# Design review: a minibinder for a Uma2 family endonuclease

The target is a Uma2 family endonuclease from Chloroflexota.

Target sequence: MPGDAWDELVEGEIFRMSPPGYLHGKIEVRFITLLNNFVNAHQLGDVIGGEAGIYTHREPDSIRGVDVAFVSHQQMERAQSVTYLDVAPELIVEIMSPNDRWSDIMDKLEEYFAIGVKLVWVADPQRQEVLVYRSLVDVERLTPEDELKGDDVLPGFSAPVSELLQT

Starting binder sequence: DNGERFLEELQEIIDFFRRQGVDVSGLEGLYREVSANIDSMTPEDIEAVGRRHLADHPNLLIHFIPFLYMFVRRVALEAARQ

Backbone model:
């Protein structure tokens, strides 16, 4: 894992990121597995994990490592980079870690929606909630009794929040 | 000073939503009450103040609660490392 997988660039400045904890990794694998199985079964696009870098701003550059992203085949056809993704995923999943600042999560959300991301899921393993952002101001809170759905981004996708956040 | 840090981070949230054109008056009232009383407040007291000021602002409450919880957790982790 090169050093750039642990770094984020925000408006030309480098920020060193700590590796995530193992419980974060376990939850991440659950999201990747369920999303990738569904996306491949329906031939919708690509699921990307592993803190993959995505450009959120240019000149100066901002690059964010995302926990999980879904990119439709249509969007992927527009990509020109072979390193960091230079098109907006339709879906981003962010899984909270104990050391995160909420304002940093909010800054990421602003960046994602600015480049054209359609749907962001913010998973909180500690509180056992998923926040579904359809815009910066359109948020829905889901609990373990709820189903997480993919809207128009992943039509027909549904998974119990209790299964996604099971540790 | 953790009280000062909390208020600085809360101001960042207020500024964020103000930039989005959101009515932040509930957050501003929350800020003022916590600022005036922070030396005598537990995290549970702060949560109750937030629920009162944001009762009519459910989307803001959805953001305030995880903010508070994450802040308290970060402070606890820092204390454990000392």
């Amino acid at each position: 894992m090169p050093g750039d997988a642990w770094d984020e660039l925000v408006e030309g400045e480098i920020f060193r990121m700590s590796p995530p904890g193992y419980l974060h990794g376990k939850i991440e694998v659950r999201f990747i597995t369920l999303l990738n199985n569904f996306v491949n079964a329906h031939q919708l696009g690509d699921v990307i994990g592993g803190e993959a870098g995505i450009y959120t701003h240019r000149e100066p550059d901002s690059i964010r490592g995302v926990d999980v992203a879904f990119v439709s085949h249509q969007q992927m056809e527009r990509a020109q980079s072979v390193t960091y993704l230079d098109v907006a995923p339709e879906l981003i999943v962010e899984i909270m870690s104990p050391n995160d600042r909420w304002s940093d999560i909010m800054d990421k959300l602003e960046e994602y929606f600015a480049i054209g991301v359609k749907l962001v899921w913010v998973a909180d393993p500690q509180r056992q909630e998923v926040l579904v952002y359809r815009s910066l101001v359109d948020v829905e809170r889901l609990t373990p009794e709820d189903e997480l759905k993919g809207d128009d981004v992943l039509p027909g996708f549904s998974a119990p929040v209790s299964e996604l956040l099971q540790t | 000073d953790n009280g000062e840090r909390f208020l600085e981070e809360l101001q960042e949230i207020i500024d964020f939503f103000r930039r989005q054109g959101v009515d932040v008056s509930g957050l501003e009232g929350l800020y003022r009450e916590v600022s005036a009383n922070i030396d005598s407040m537990t995290p549970e007291d702060i949560e109750a103040v937030g629920r009162r000021h944001l009762a009519d602002h459910p989307n803001l409450l959805i953001h305030f609660i995880p903010f508070l919880y994450m802040f308290v957790r970060r402070v606890a982790l820092e204390a454990a490392r000392q």

The structures and binding effects described here, however plausible, are computed predictions and have not been measured.

## Trial 1

The first substitution is serine 35 to alanine, in binder helix 2, where the serine makes no lasting contact with the target. Predicted binding is unchanged, and the starting design remains the parent, the design that the next trial builds on. Ala35 also stays clear of the target, which probably explains the result. Elsewhere, binder Arg73 gains a hydrogen bond to target Gln126, without evident benefit.

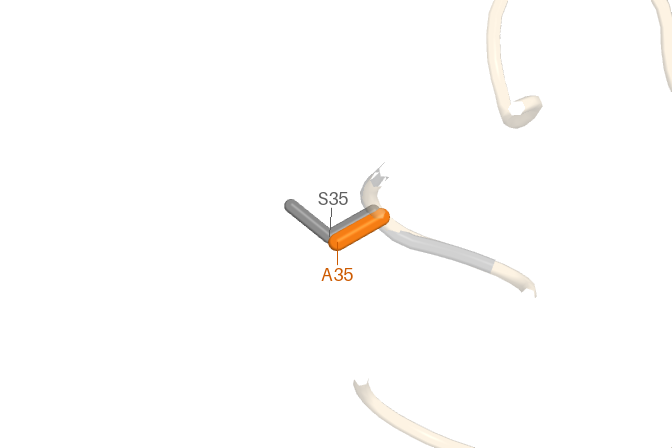
Serine 35 to alanine, with the old side chain gray and the new one orange; target residues, blue in close-ups, are too distant to appear. In every panel, a dashed line is a polar contact in that particular model; the text counts only contacts that most of the models share.

## Trial 2

This trial changes glutamate 12 to lysine in helix 1 and arginine 73 to tyrosine in helix 4. Glu12 forms a salt bridge with target Arg101 and a hydrogen bond to Ser103, while binder Arg73 grazes target Pro98. The variant ranks level with the parent and is not kept. Lys12 loses the polar bonds but still rests against target Ser103, and Tyr73 lies against target Pro98 and Gln126. The added packing may offset the loss, or neither change may matter much.

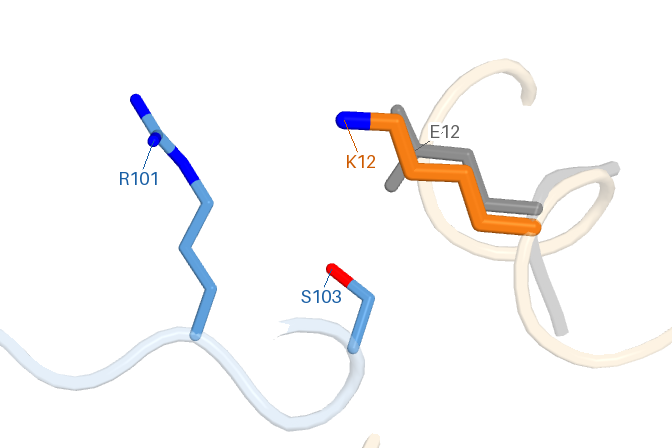
Glutamate 12 to lysine, beside target Arg101 and Ser103.

## Trial 3

Arginine 19 to asparagine is paired with arginine 73 to isoleucine. Arg19, in helix 1, forms a salt bridge with target Glu110, and Arg73 only brushes target Pro98. Predicted binding is reduced, so the parent stays. Asn19 has no steady partner, and Ile73 meets target Gln126. The lost salt bridge is a likely cause, since asparagine is short and uncharged, but the two effects cannot be separated.

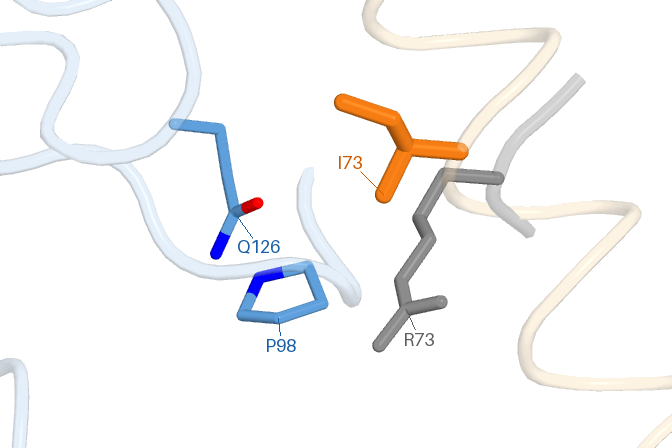
Arginine 73 to isoleucine, with target Pro98 and Gln126.

## Trial 4

The substitutions are phenylalanine 16 to isoleucine and histidine 63 to phenylalanine. From helix 1, Phe16 presses against target Met106 and Glu110. From helix 4, His63 sits among target Trp102, Tyr133 and Val139, hydrogen bonding to the tyrosine. The design ranks lower and is dropped. Of those target partners, Ile16 keeps only Met106 and Phe63 only Trp102. A phenyl ring cannot replace the hydrogen bond, and that loss, the thinner packing or both probably outweigh contacts gained nearby.

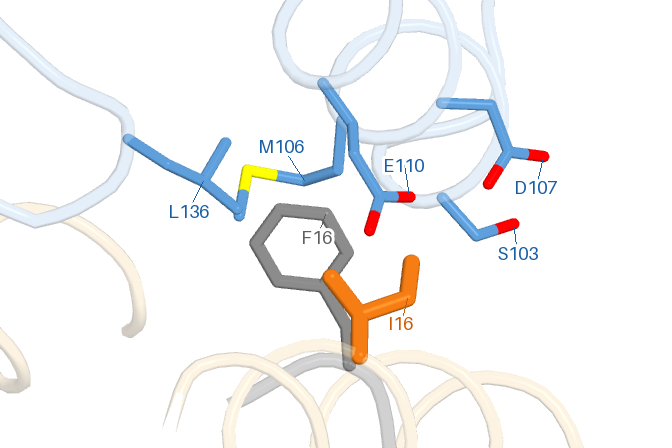
Phenylalanine 16 to isoleucine, near target Met106, Glu110 and Leu136.

## Trial 5

Glutamate 12 to threonine comes with arginine 81 to threonine. Glu12 bonds to target Arg101 and Ser103, while Arg81, at the end of helix 4, just reaches target Asn99. Predicted binding stays about the same, and neither substitution is retained. Thr12 skims target Ser103, Thr81 makes no steady contact, and binder Glu9 also loses its salt bridge to target Arg101. These charge pairs appear dispensable, perhaps because water competes for them.

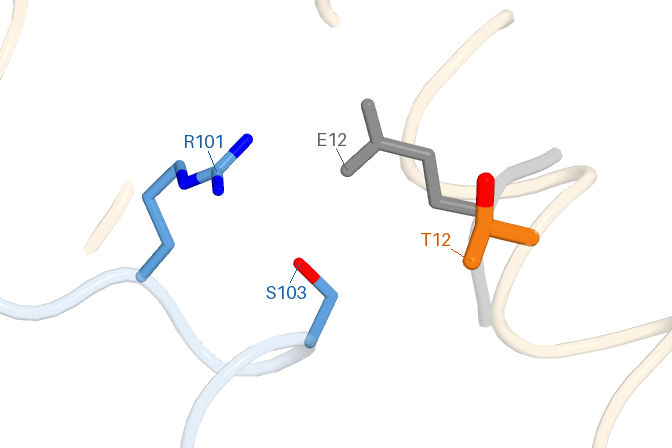
Glutamate 12 to threonine, with target Arg101 and Ser103.

## Trial 6

This trial takes phenylalanine 17 to lysine and methionine 70 to tyrosine. Phe17, in helix 1, contacts target Met106, and Met70, in helix 4, nestles among target Met96, Asp100, Trp102 and Ile105. The variant is predicted to bind far worse and is discarded. It cannot be placed reliably on the target, so its contacts are unknown. A charge on a hydrophobic surface could be responsible, as could a rigid ring where flexible methionine fits.

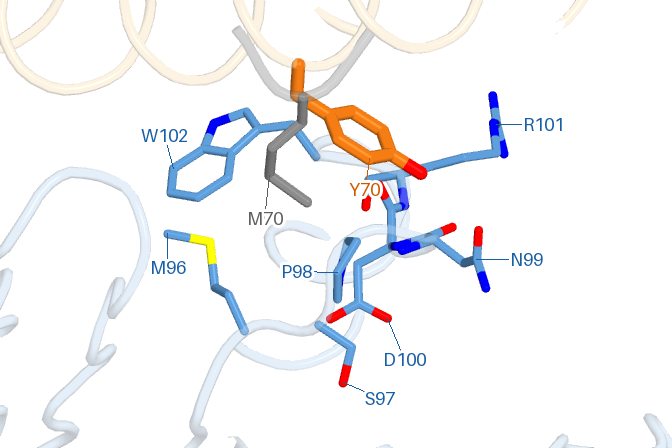
Methionine 70 to tyrosine, with the variant overlaid on the parent's pose near target Met96, Asp100 and Trp102.

## Trial 7

Leucine 77 to tyrosine alters a helix 4 residue that leans on target Pro98. The ranking hardly moves, and leucine stays. Tyr77 lies against target Asn99 instead, apparently trading one loop contact for another of similar value.

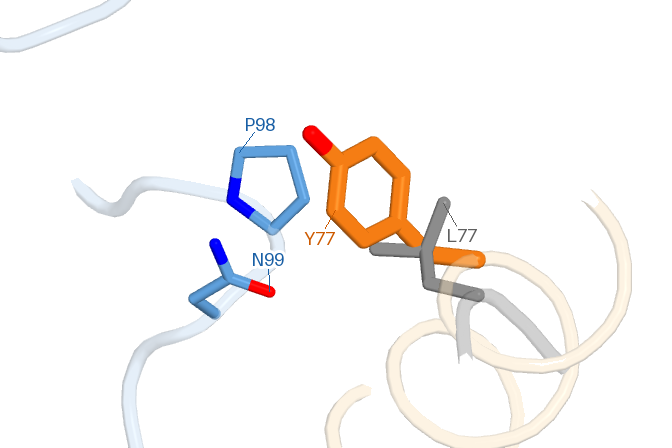
Leucine 77 to tyrosine, beside target Pro98 and Asn99.

## Trial 8

Arginine 81 to glutamate reverses the charge of a residue in glancing contact with target Asn99. Predicted binding is unchanged, as is the parent. Glu81 finds no stable partner, like the threonine in trial 5, which suggests that this position contributes little.

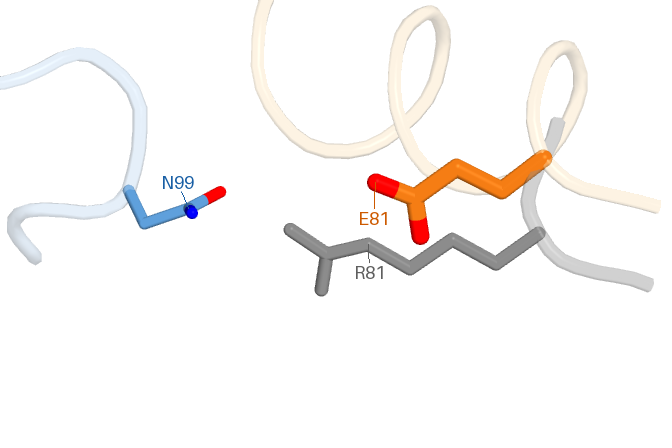
Arginine 81 to glutamate, near target Asn99.

## Trial 9

Helix 4 receives tyrosine 69 to leucine and arginine 74 to asparagine. Tyr69 rests on target Arg127, while Arg74 lies along target Asn99 and Arg101 and hydrogen bonds to the Asp100 backbone. The pair ranks lower and is set aside. Leu69 still meets target Arg127, and Asn74 keeps the hydrogen bond but loses the packing. Helix 1 also sheds contacts, including that of binder Ile13 with target Trp102. Arginine's length may be useful despite the like charge of target Arg101, though the smaller residue at 69 could also be at fault.

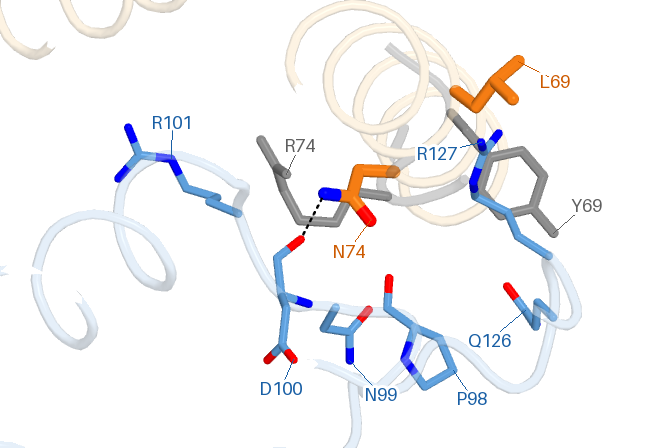
Arginine 74 to asparagine and tyrosine 69 to leucine, with target Asn99, Asp100, Arg101 and Arg127.

## Trial 10

Arginine 19 to tyrosine and glutamine 20 to serine replace helix 1 residues that hold target Glu110, by a salt bridge and a hydrogen bond respectively. This variant is predicted to bind worse, and the parent stands. Tyr19 scarcely reaches the glutamate, and Ser20 has no steady contact. Together with trial 3, this suggests that target Glu110 favors a positive partner, although Arg19 is not changed alone in either.

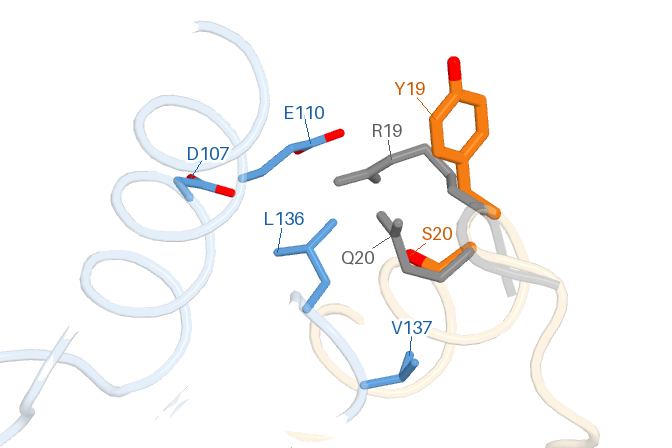
Glutamine 20 to serine and arginine 19 to tyrosine, near target Asp107, Glu110, Leu136 and Val137.

## Trial 11

Glutamate 8 to arginine is combined with histidine 63 to asparagine. Glu8, in helix 1, has no lasting target contact, whereas His63 touches target Trp102, Tyr133 and Val139. Predicted binding is improved, and both substitutions pass into the new parent.

Arg8 remains free of the target. Asn63 keeps the packing and hydrogen bond with target Tyr133, and its backbone hydrogen bonds to target Trp102. Binder Asn59 gains a hydrogen bond to the backbone of target Val139, while helix 1 loses some packing. Given trial 4, a compact polar residue seems to suit position 63, though a longer-range charge effect from Arg8 is also possible.

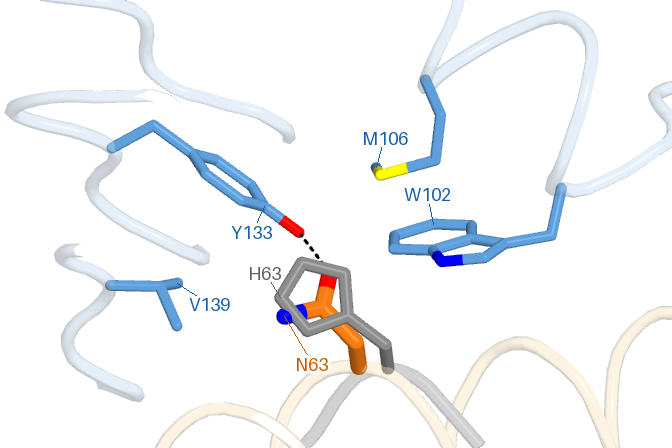
Histidine 63 to asparagine, among target Trp102, Met106, Tyr133 and Val139.

## Trial 12

Isoleucine 65 to threonine changes a helix 4 residue that lightly touches target Arg127. The variant ranks alongside the parent and is not adopted. Thr65 makes the same faint contact, probably too marginal for polarity to matter.

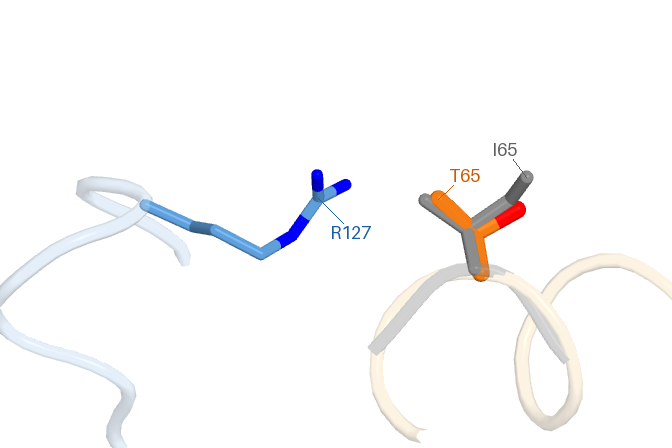
Isoleucine 65 to threonine, beside target Arg127.

## Trial 13

Proline 66 to serine falls within helix 4, where the proline sits against target Trp102. The design ranks higher and becomes the parent. Ser66 only grazes target Met96, Trp102 and Leu131, so its own contacts do not explain the gain. However, binder Phe16 and Phe17 now reach target Trp102, and Phe17 also meets target Val137, although binder Ile13 and Asn59 give up some contact. Removing proline restores a backbone NH and may let the helices settle more closely around the tryptophan.

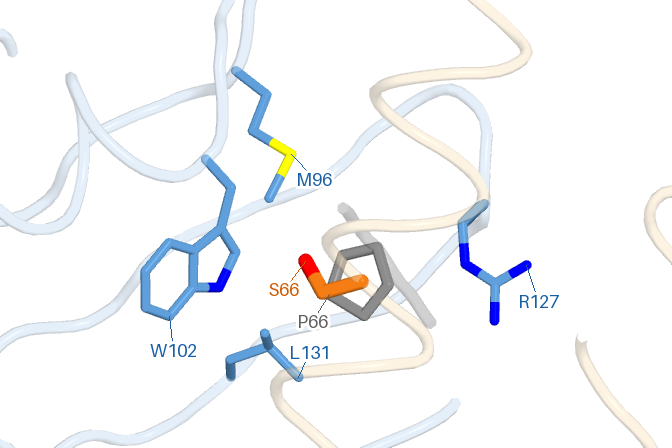
Proline 66 to serine, with target Met96, Trp102, Arg127 and Leu131.

## Trial 14

The substitution is arginine 73 to lysine. In the current parent, Arg73 lies against target Pro98 and Gln126, with a hydrogen bond to the glutamine and a salt bridge to target Asp124. Predicted binding is reduced, so arginine stays. Lys73 retains only the packing with target Gln126, and binder Phe17 and Gln20 lose touch with target Val137. Charge alone seems insufficient without arginine's branched hydrogen bonding group. The starting design lacks these Arg73 bonds, which may explain why tyrosine is tolerated in trial 2.

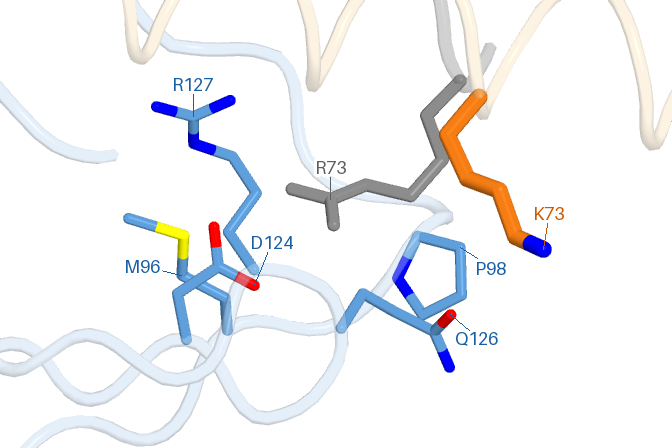
Arginine 73 to lysine, near target Pro98, Asp124 and Gln126.

## Trial 15

Glutamate 44 to alanine removes a helix 3 charge that has no steady target partner. Predicted binding is unchanged, and the parent is retained. Ala44 is likewise outside the interface, the likely reason it makes no difference.

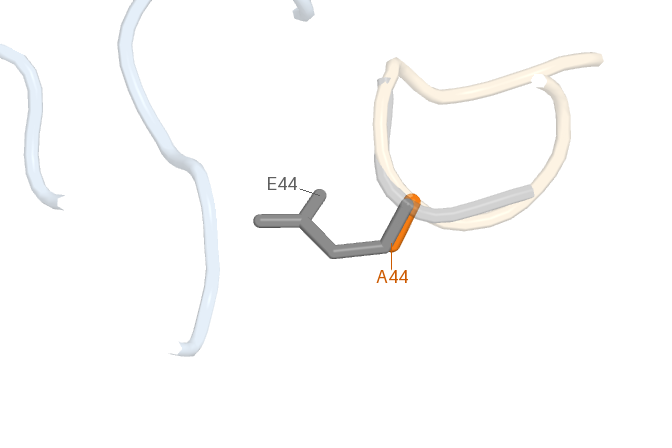
Glutamate 44 to alanine, with the parent overlaid on the new pose and no target residue near enough to draw.

## The resulting design

The best design comes from trial 13 and carries glutamate 8 to arginine, histidine 63 to asparagine and proline 66 to serine. It ranks far higher than the start, and its interface is predicted with confidence.

Final binder sequence: DNGERFLRELQEIIDFFRRQGVDVSGLEGLYREVSANIDSMTPEDIEAVGRRHLADHPNLLINFISFLYMFVRRVALEAARQ

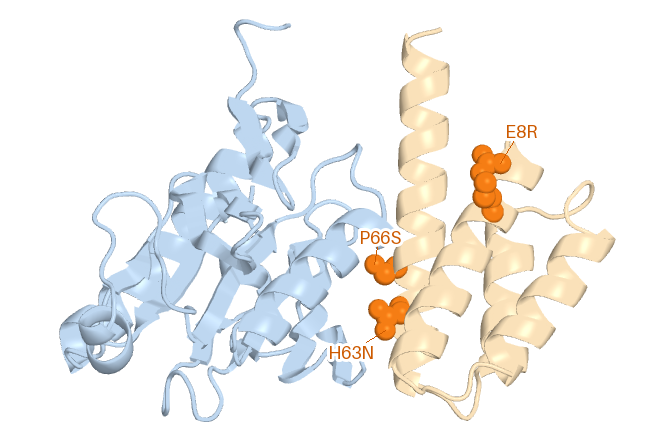
The final complex, with the target pale blue, the binder pale orange and side chains that differ from the start as orange spheres.

## What the target wants

The predictions favor hydrophobic side chains around target Trp102, supplied by binder Ile13, Phe16, Phe17, Phe67 and Met70, with binder Ile62 covering target Leu131 and Val139. They prefer serine to proline at binder position 66, and appear to favor a small polar residue at 63 that bonds to target Tyr133. Around this core, they support long, positive binder side chains: Arg19 at target Glu110, Arg73 at target Asp124 and Gln126, and Arg74 along the target loop from Asn99 to Arg101.

Lysine at binder position 73 is disfavored. So, on the weaker evidence of paired substitutions, are lysine at 17 with tyrosine at 70, isoleucine at 16 with phenylalanine at 63, shorter residues at 69 and 74, and loss of the partners of target Glu110. Binder positions 12, 35, 44, 65, 77 and 81 tolerate the substitutions tried, with no predicted gain.